Side-chain substitutions in a minibinder against LOB domain-containing protein 25

The target is LOB domain-containing protein 25 of Arabidopsis thaliana, a member of a plant-specific family of transcription factors. The site considered here is almost entirely helical, and the binder is a 65-residue protein with three helices.

Target sequence: MPKRETKKIKPSQEVIKEGPFLVAIHLKGIYMSNYTNSPCAACKFLRRKCTSDCVFAPYFPPEEPTKFANVHRIFGASNVSKILHEVAPHQREDAVNSLAYEAEARLKDPVYGCVGAISVLQRQVLRLQRELEETNADLMRYAGCLGGETTSAYGGRRG

Starting binder sequence: SVLETFSELLSILKDFQEGKISPDEALRRGDEKIEELLREDPNMEEDAREVKALAWMVRIQQILQ

Predicted complex (target, then binder):
């Protein structure tokens, strides 16, 4: 059985400190550099030495070479490095996930990318709005047919 | 509801594209709405992740300018 939703998200319950999170990221980076004998996927791709200070190592493990290849092809290594250094360490995983998502989207559909994702959201909102309006209109017709009155608590033919 | 949450997220992205709010404000508002979406329907976790990734692309474009 899947575990129940916990209440860790409440501000008073969760300790939002960068200490444990930053320590985990540091250990992951050191672990990948010192214990695997392999460079991270980024350093392997770029054919360079992967040091314990590599900014890519925590987010581009050698087991996922395609992840870096995609991001590199769309954005380039210098841009990825710039982004990682500009973003606070606790936000870097989210930033990398966004880069990977966008890179994959652009490789699948080079014309749309980020703009295409916005268009998809716009279509979903419009579709759901239309479905709600049609359901409401059907309810108004049904109520009018049964009762013979057109007035209701709904406020009428708002569209 | 899910419709209201998506509409608000779209409005946040539109406000950012029009220069009405900063990238940091867009991210903050987006995160709040994502938490609201997950509270209303925990099965929307994949949709919330996708929206978060899109909101982060706004910040990333600002950094790369």
């Amino acid at each position: 059985m899947p575990k129940r939703e916990t209440k860790k998200i409440k501000p008073s319950q969760e300790v939002i400190k960068e200490g444990p999170f930053l320590v985990a990221i540091h250990l992951k980076g050191i672990y990948m550099s010192n214990y695997t004998n392999s460079p991270c996927a980024a350093c392997k791709f770029l054919r360079r030495k992967c040091t314990s200070d590599c900014v890519f190592a925590p987010y581009f493990p050698p087991e996922e070479p395609t992840k870096f290849a995609n991001v590199h092809r769309i954005f380039g290594a210098s841009n990825v490095s710039k982004i990682l250094h500009e973003v606070a360490p606790h936000q870097r995983e989210d930033a990398v996930n966004s880069l990977a998502y966008e890179a994959e989207a652009r490789l699948k559909d080079p014309v749309y990318g980020c703009v295409g994702a916005i268009s998809v959201l716009q279509r979903q909102v419009l579709r759901l709005q239309r479905e709600l309006e049609e359901t409401n209109a059907d309810l108004m017709r049904y109520a009018g047919c049964l009762g013979g009155e057109t007035t209701s608590a709904y406020g009428g033919r708002r569209g | 509801s899910v419709l209201e949450t998506f509409s608000e997220l779209l409005s946040i992205l539109k406000d950012f594209q029009e220069g009405k709010i900063s990238p940091d404000e867009a991210l903050r508002r987006g995160d709040e709405k994502i938490e609201e979406l997950l509270r209303e329907d925990p099965n929307m976790e994949e949709d919330a992740r996708e929206v978060k990734a899109l909101a982060w692309m706004v910040r990333i474009q600002q950094i790369l300018q």

All structures and outcomes described here are computed predictions that no measurement has verified. Each variant is made from, and compared with, the template, meaning the best design up to that point. The first template is the starting binder, which cannot be placed on the target with confidence.

The W56Q variant is predicted to show weaker binding than the template. A large aromatic side chain in binder helix 3 gives way to a smaller, polar one. Neither design has a reliable placement, so contacts cannot explain the loss. Trp56 stays.

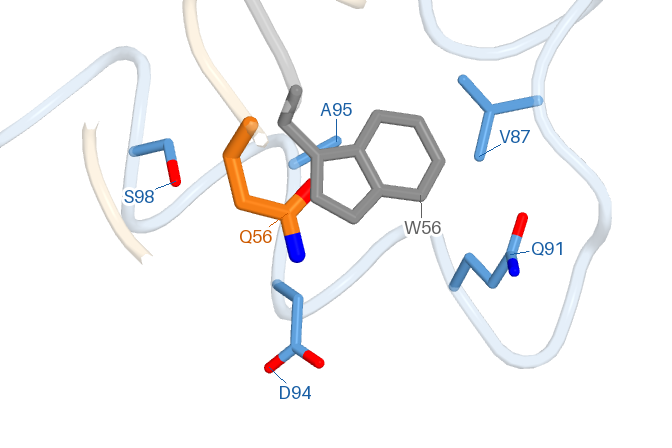
W56Q, with the old side chain in gray, the new one in orange, and target Val87, Gln91, Asp94, Ala95 and Ser98 in blue. Each close-up shows one of several predicted models, with close polar atoms joined by dashes; the text goes by what most predictions agree on, which may be fewer bonds.

If Q17A were made, binding would be expected to stay about the same. Trimming this helix 1 glutamine to a methyl group leaves the binder's position as uncertain as before, and the substitution is not kept.

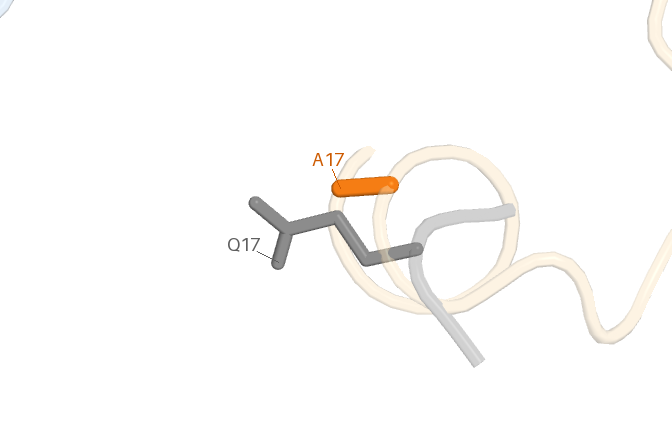
Q17A, with the old binder laid onto the new pose and no target residue near enough to draw.

With F6I+E50L, the binder is predicted to outperform the template. It now takes a defined position, with Leu50 of helix 3 against target Tyr101, Cys114, Ala117 and Leu121. This largely nonpolar patch plausibly suits leucine better than a charged glutamate. Ile6 in helix 1 makes no consistent target contact, but the substitutions come together, so neither can be credited alone. Both enter the template.

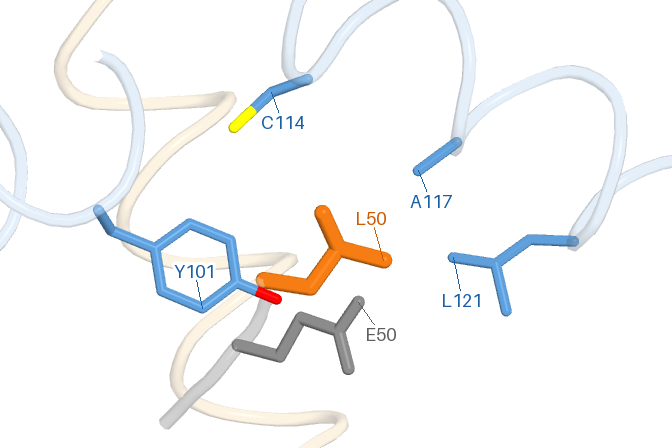
E50L, with target Tyr101, Cys114, Ala117 and Leu121.

L64R leaves the binder's predicted hold far looser than the template's. Leu64, near the end of helix 3, rests against target Asn79 and Ile83, whereas the arginine variant has no dependable placement at all. A long, charged side chain is probably a poor partner for the nonpolar Ile83. Leu64 is retained.

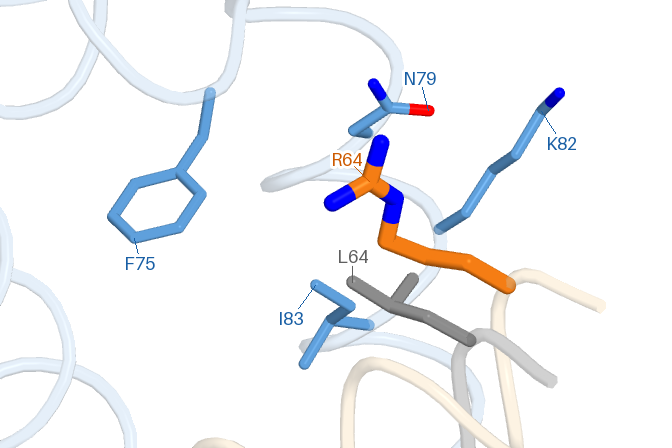
L64R, with target Phe75, Asn79, Lys82 and Ile83.

In the D47V variant, the modelled hold on the target is stronger. Asp47 in helix 3 has no lasting target contact, while valine reaches target Leu121, which suggests a useful extension of the hydrophobic interface. Binder Leu3 also picks up target Leu132. The variant becomes the template even though binder Glu46 loses its hydrogen bond to target Tyr101 and binder Asp31 nears the similarly charged target Asp94.

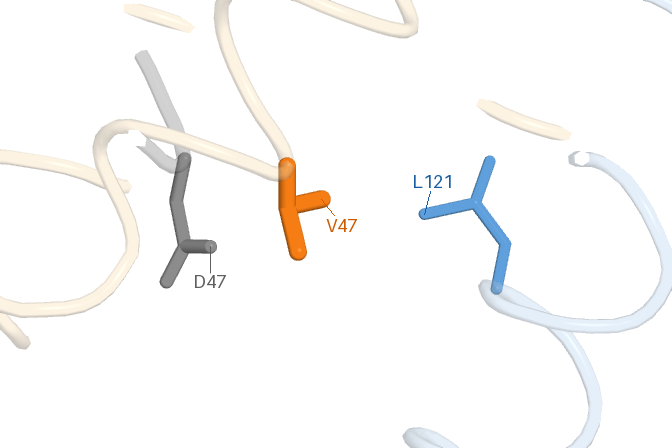
D47V, with target Leu121.

M44D is expected to lower affinity. Neither side chain at this binder loop position steadily touches the target, yet the binder shifts: its Leu3 leaves target Val125, Leu128 and Gln129 for Ala105, and its Val2 and Ile6 meet target Tyr101. The effect seems indirect, perhaps arising from how the loop positions the helices. Met44 stays.

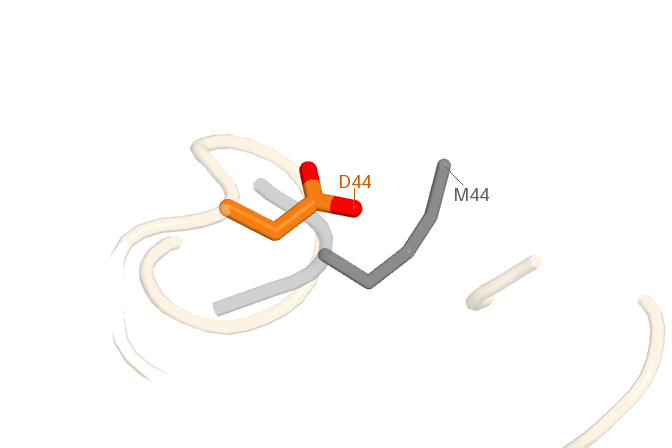
M44D, with the old binder superposed on the new pose and no target residue within drawing range.

The M57I variant is predicted to bind on par with the template. Met57 in helix 3 lies against target Ser98, Leu99 and Glu102. The shorter, branched isoleucine keeps only Glu102 of these and adds Cys114. The exchange appears to be roughly even, and the template keeps methionine.

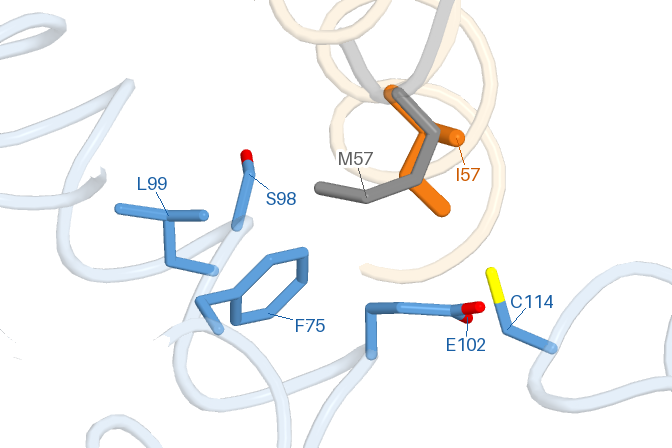
M57I, with target Phe75, Ser98, Leu99, Glu102 and Cys114.

If A53T were made, binding would be expected to improve. Ala53 in helix 3 touches target Ser98 and Tyr101, and threonine keeps both while reaching Glu102. Its added methyl and hydroxyl may fill this partly polar spot better. Nearby, binder Met57 gains target Phe75, and binder Leu50 trades target Tyr101 for Ile118. Thr53 is carried forward.

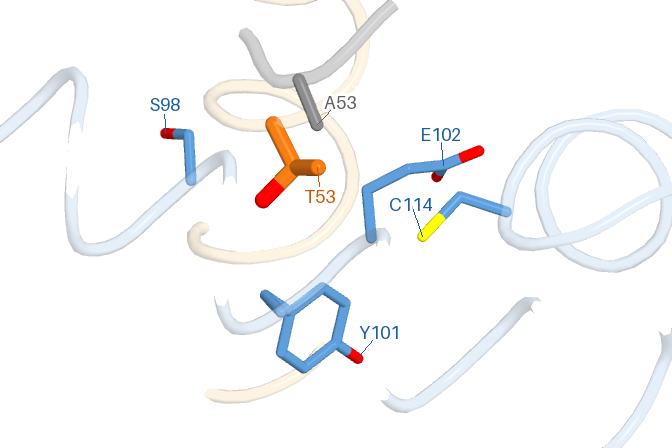
A53T, with target Ser98, Tyr101, Glu102 and Cys114.

With L10I, the binder is computed to underperform the template. Leu10 in helix 1 contacts target Ile118 and Gln122. Isoleucine keeps Gln122 and gains Leu121 and Val125, but gives up Ile118. The two side chains are the same size, so the position of the branch probably matters, and extra contacts need not mean a better fit. Leu10 remains.

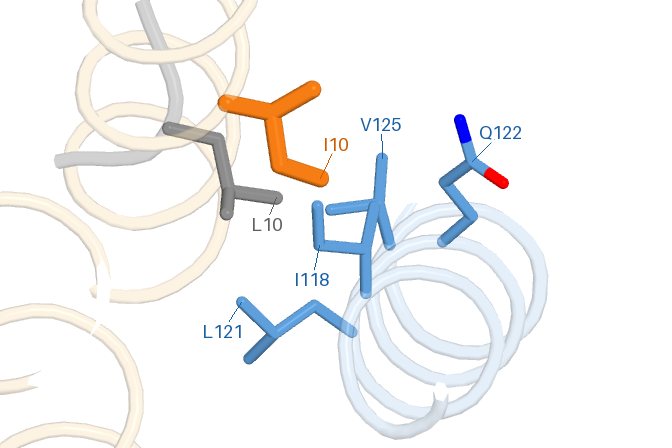
L10I, with target Ile118, Leu121, Gln122 and Val125.

L54A leaves the predicted hold far tighter than the template's. Leu54 in helix 3 meets target Cys114, Val115 and Ile118, while alanine touches only Ile118. In return, binder Leu10 gains target Leu121 and binder Lys52 settles against target Asp94. A reasonable inference is that leucine is too bulky here and keeps the surrounding surfaces from seating well. Ala54 joins the template.

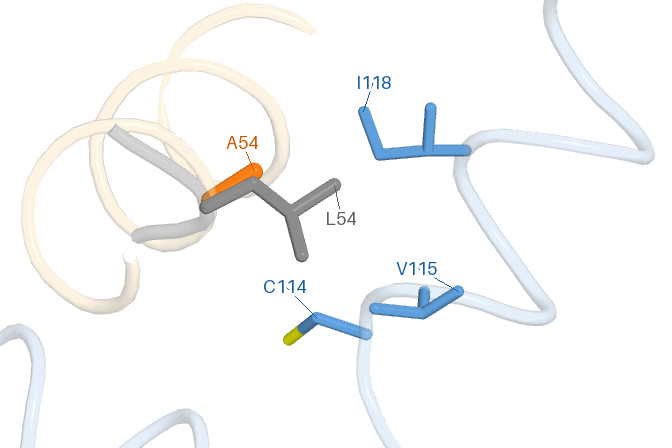
L54A, with target Cys114, Val115 and Ile118.

In the V51F variant, the modelled hold is essentially unchanged. Val51 in helix 3 only grazes target Ile118 and Leu121, and the phenylalanine ring sits against both. However, binder Leu10 loses those same residues and binder Ile6 loses Leu121, so the ring seems merely to take over surface that helix 1 already covers. Val51 stays.

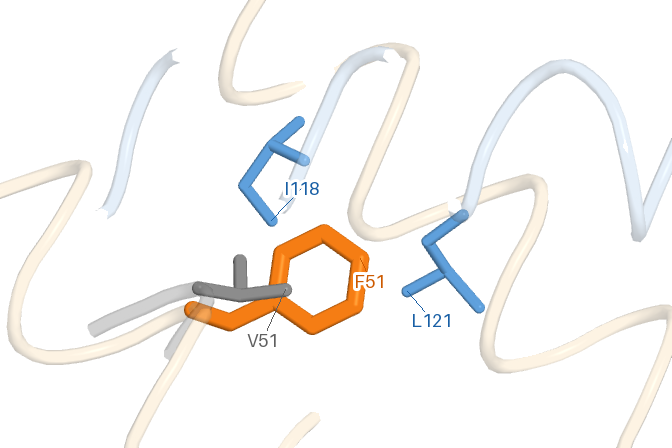
V51F, with target Ile118 and Leu121.

M57I, now in a template carrying Thr53 and Ala54, is expected to leave affinity intact. Methionine spans target Phe75, Ser98, Leu99 and Glu102, whereas isoleucine reaches only Glu102. A new hydrogen bond from binder Asp24 to target Gln91 may compensate, but the one from binder Glu46 to target Tyr101, present again in this template, is lost. The contacts do not fully explain the tie, and the template stands.

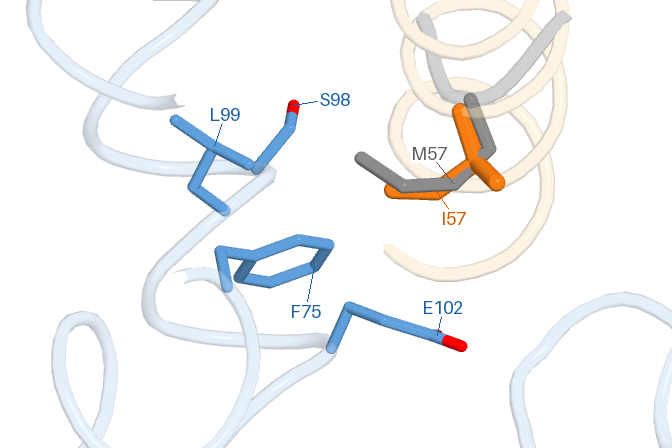
M57I, with target Phe75, Ser98, Leu99 and Glu102.

The L10Q variant is predicted to show much weaker binding than the template. Binder Leu10 covers target Ile118, Leu121 and Gln122, and glutamine retains only the polar Gln122. Helix 1 neighbours Leu3 and Ile6 also lose target Leu128 and Leu121, respectively. An amide is costly to bury without hydrogen-bond partners, which may be why it cannot replace leucine here. The variant is set aside.

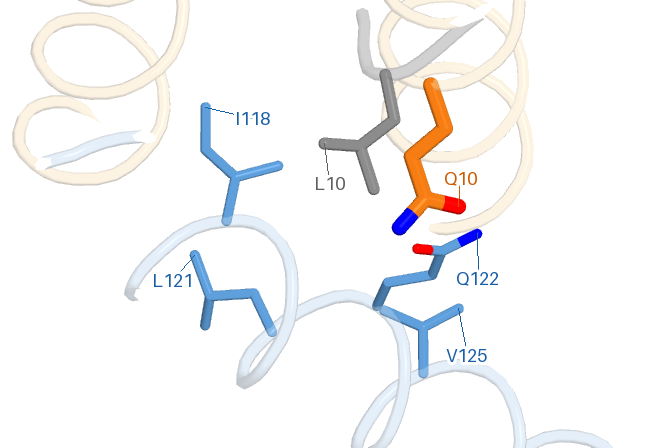
L10Q, with target Ile118, Leu121, Gln122 and Val125.

If I6M were made, predicted binding would be essentially unaffected. In this template, Ile6 of helix 1 touches target Leu121 and Val125. Methionine keeps Leu121, while binder Leu10 takes up Val125 and releases target Ile118. The nonpolar contacts appear to redistribute at little cost, and Ile6 is kept.

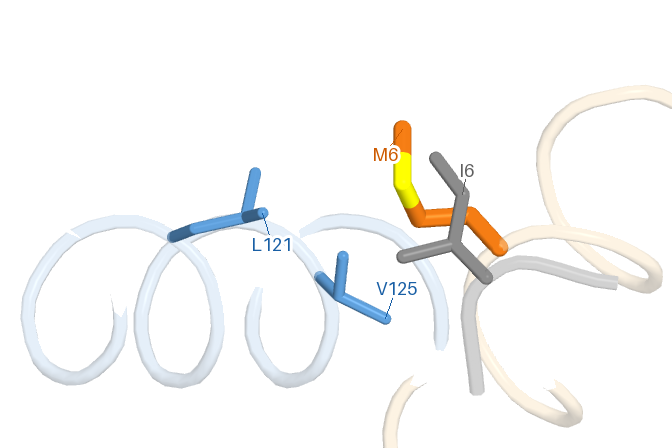
I6M, with target Leu121 and Val125.

With M57L, the binder is predicted to perform like the template. Leucine, like isoleucine, holds on to target Glu102 but misses Phe75, Ser98 and Leu99. Methionine's longer reach therefore seems dispensable when another nonpolar side chain of similar size takes its place. The template is unchanged.

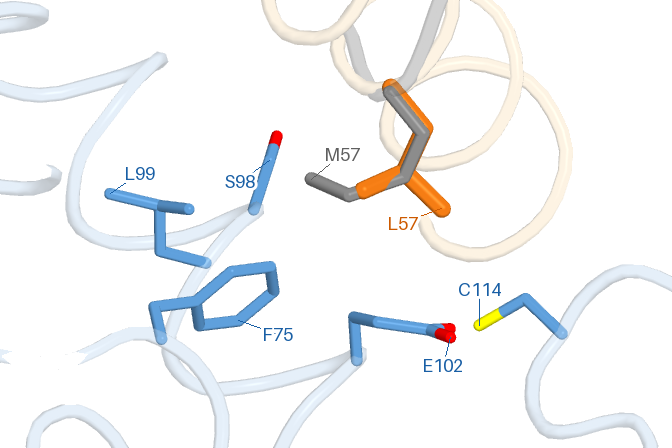
M57L, with target Phe75, Ser98, Leu99, Glu102 and Cys114.

W56I+M57Q leaves the computed hold far looser than the template's. Binder Trp56 spreads across target Val87, Gln91, Asp94, Ala95 and Ser98, next to binder Met57 on target Phe75, Ser98, Leu99 and Glu102. With both replaced, the binder can no longer be placed reliably. Losing the broad ring may be responsible, in keeping with W56Q, but so may the polar side chain at position 57. Neither substitution is adopted.

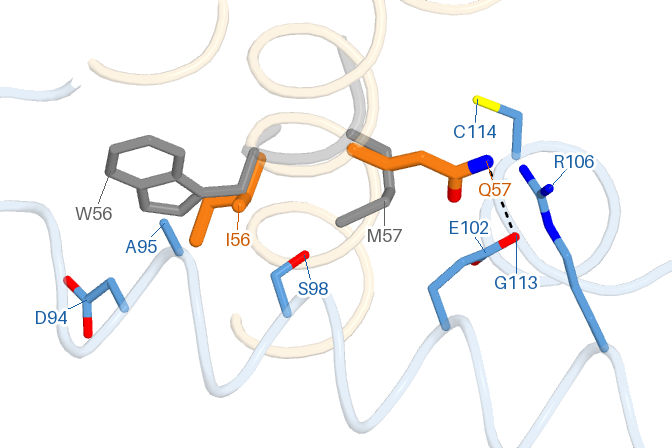
W56I+M57Q, with target Asp94, Ala95, Ser98, Glu102, Arg106, Gly113 and Cys114.

The best design overall carries F6I+D47V+E50L+A53T+L54A. It is predicted to bind far better than the starting binder, and its interface is modelled with confidence.

Final binder sequence: SVLETISELLSILKDFQEGKISPDEALRRGDEKIEELLREDPNMEEVARLVKTAAWMVRIQQILQ

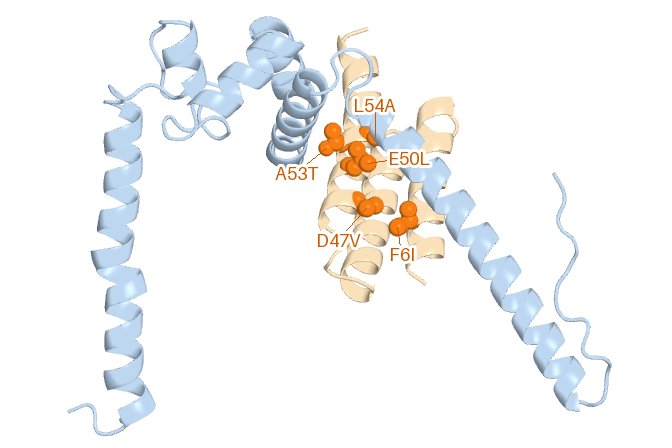
The whole final complex, with the target in pale blue, the binder in pale orange, and side chains that differ from the start as orange spheres.

The predictions favor a binder that lays a mostly nonpolar face of helix 3 along the target, supported by helix 1. Around target Ile118 and Leu121, they favor leucine at binder position 10, valine over aspartate at 47, and a small alanine at 54. Leucine at 50 fits the same patch, although its effect is never isolated. Position 6 accepts isoleucine or methionine, and a larger ring at 51 brings no clear gain.

Toward the more polar middle of the site, threonine is preferred to alanine at binder position 53, the broad tryptophan at 56 appears worth keeping, and 57 accepts methionine, isoleucine or leucine. Binder Glu46 hydrogen-bonds to target Tyr101 and binder Lys52 forms a salt bridge with target Asp94, though no variant changes either directly. At the helix end, binder Ile60, Ile63 and Leu64 gather around target Ile83.

The predictions disfavor glutamine or isoleucine at binder position 10, aspartate in the loop at 44, leucine's bulk at 54, arginine at 64, and the paired change to isoleucine and glutamine at 56 and 57. Overall, they favor side chains that match the local shape and polarity over those that simply touch more of the target.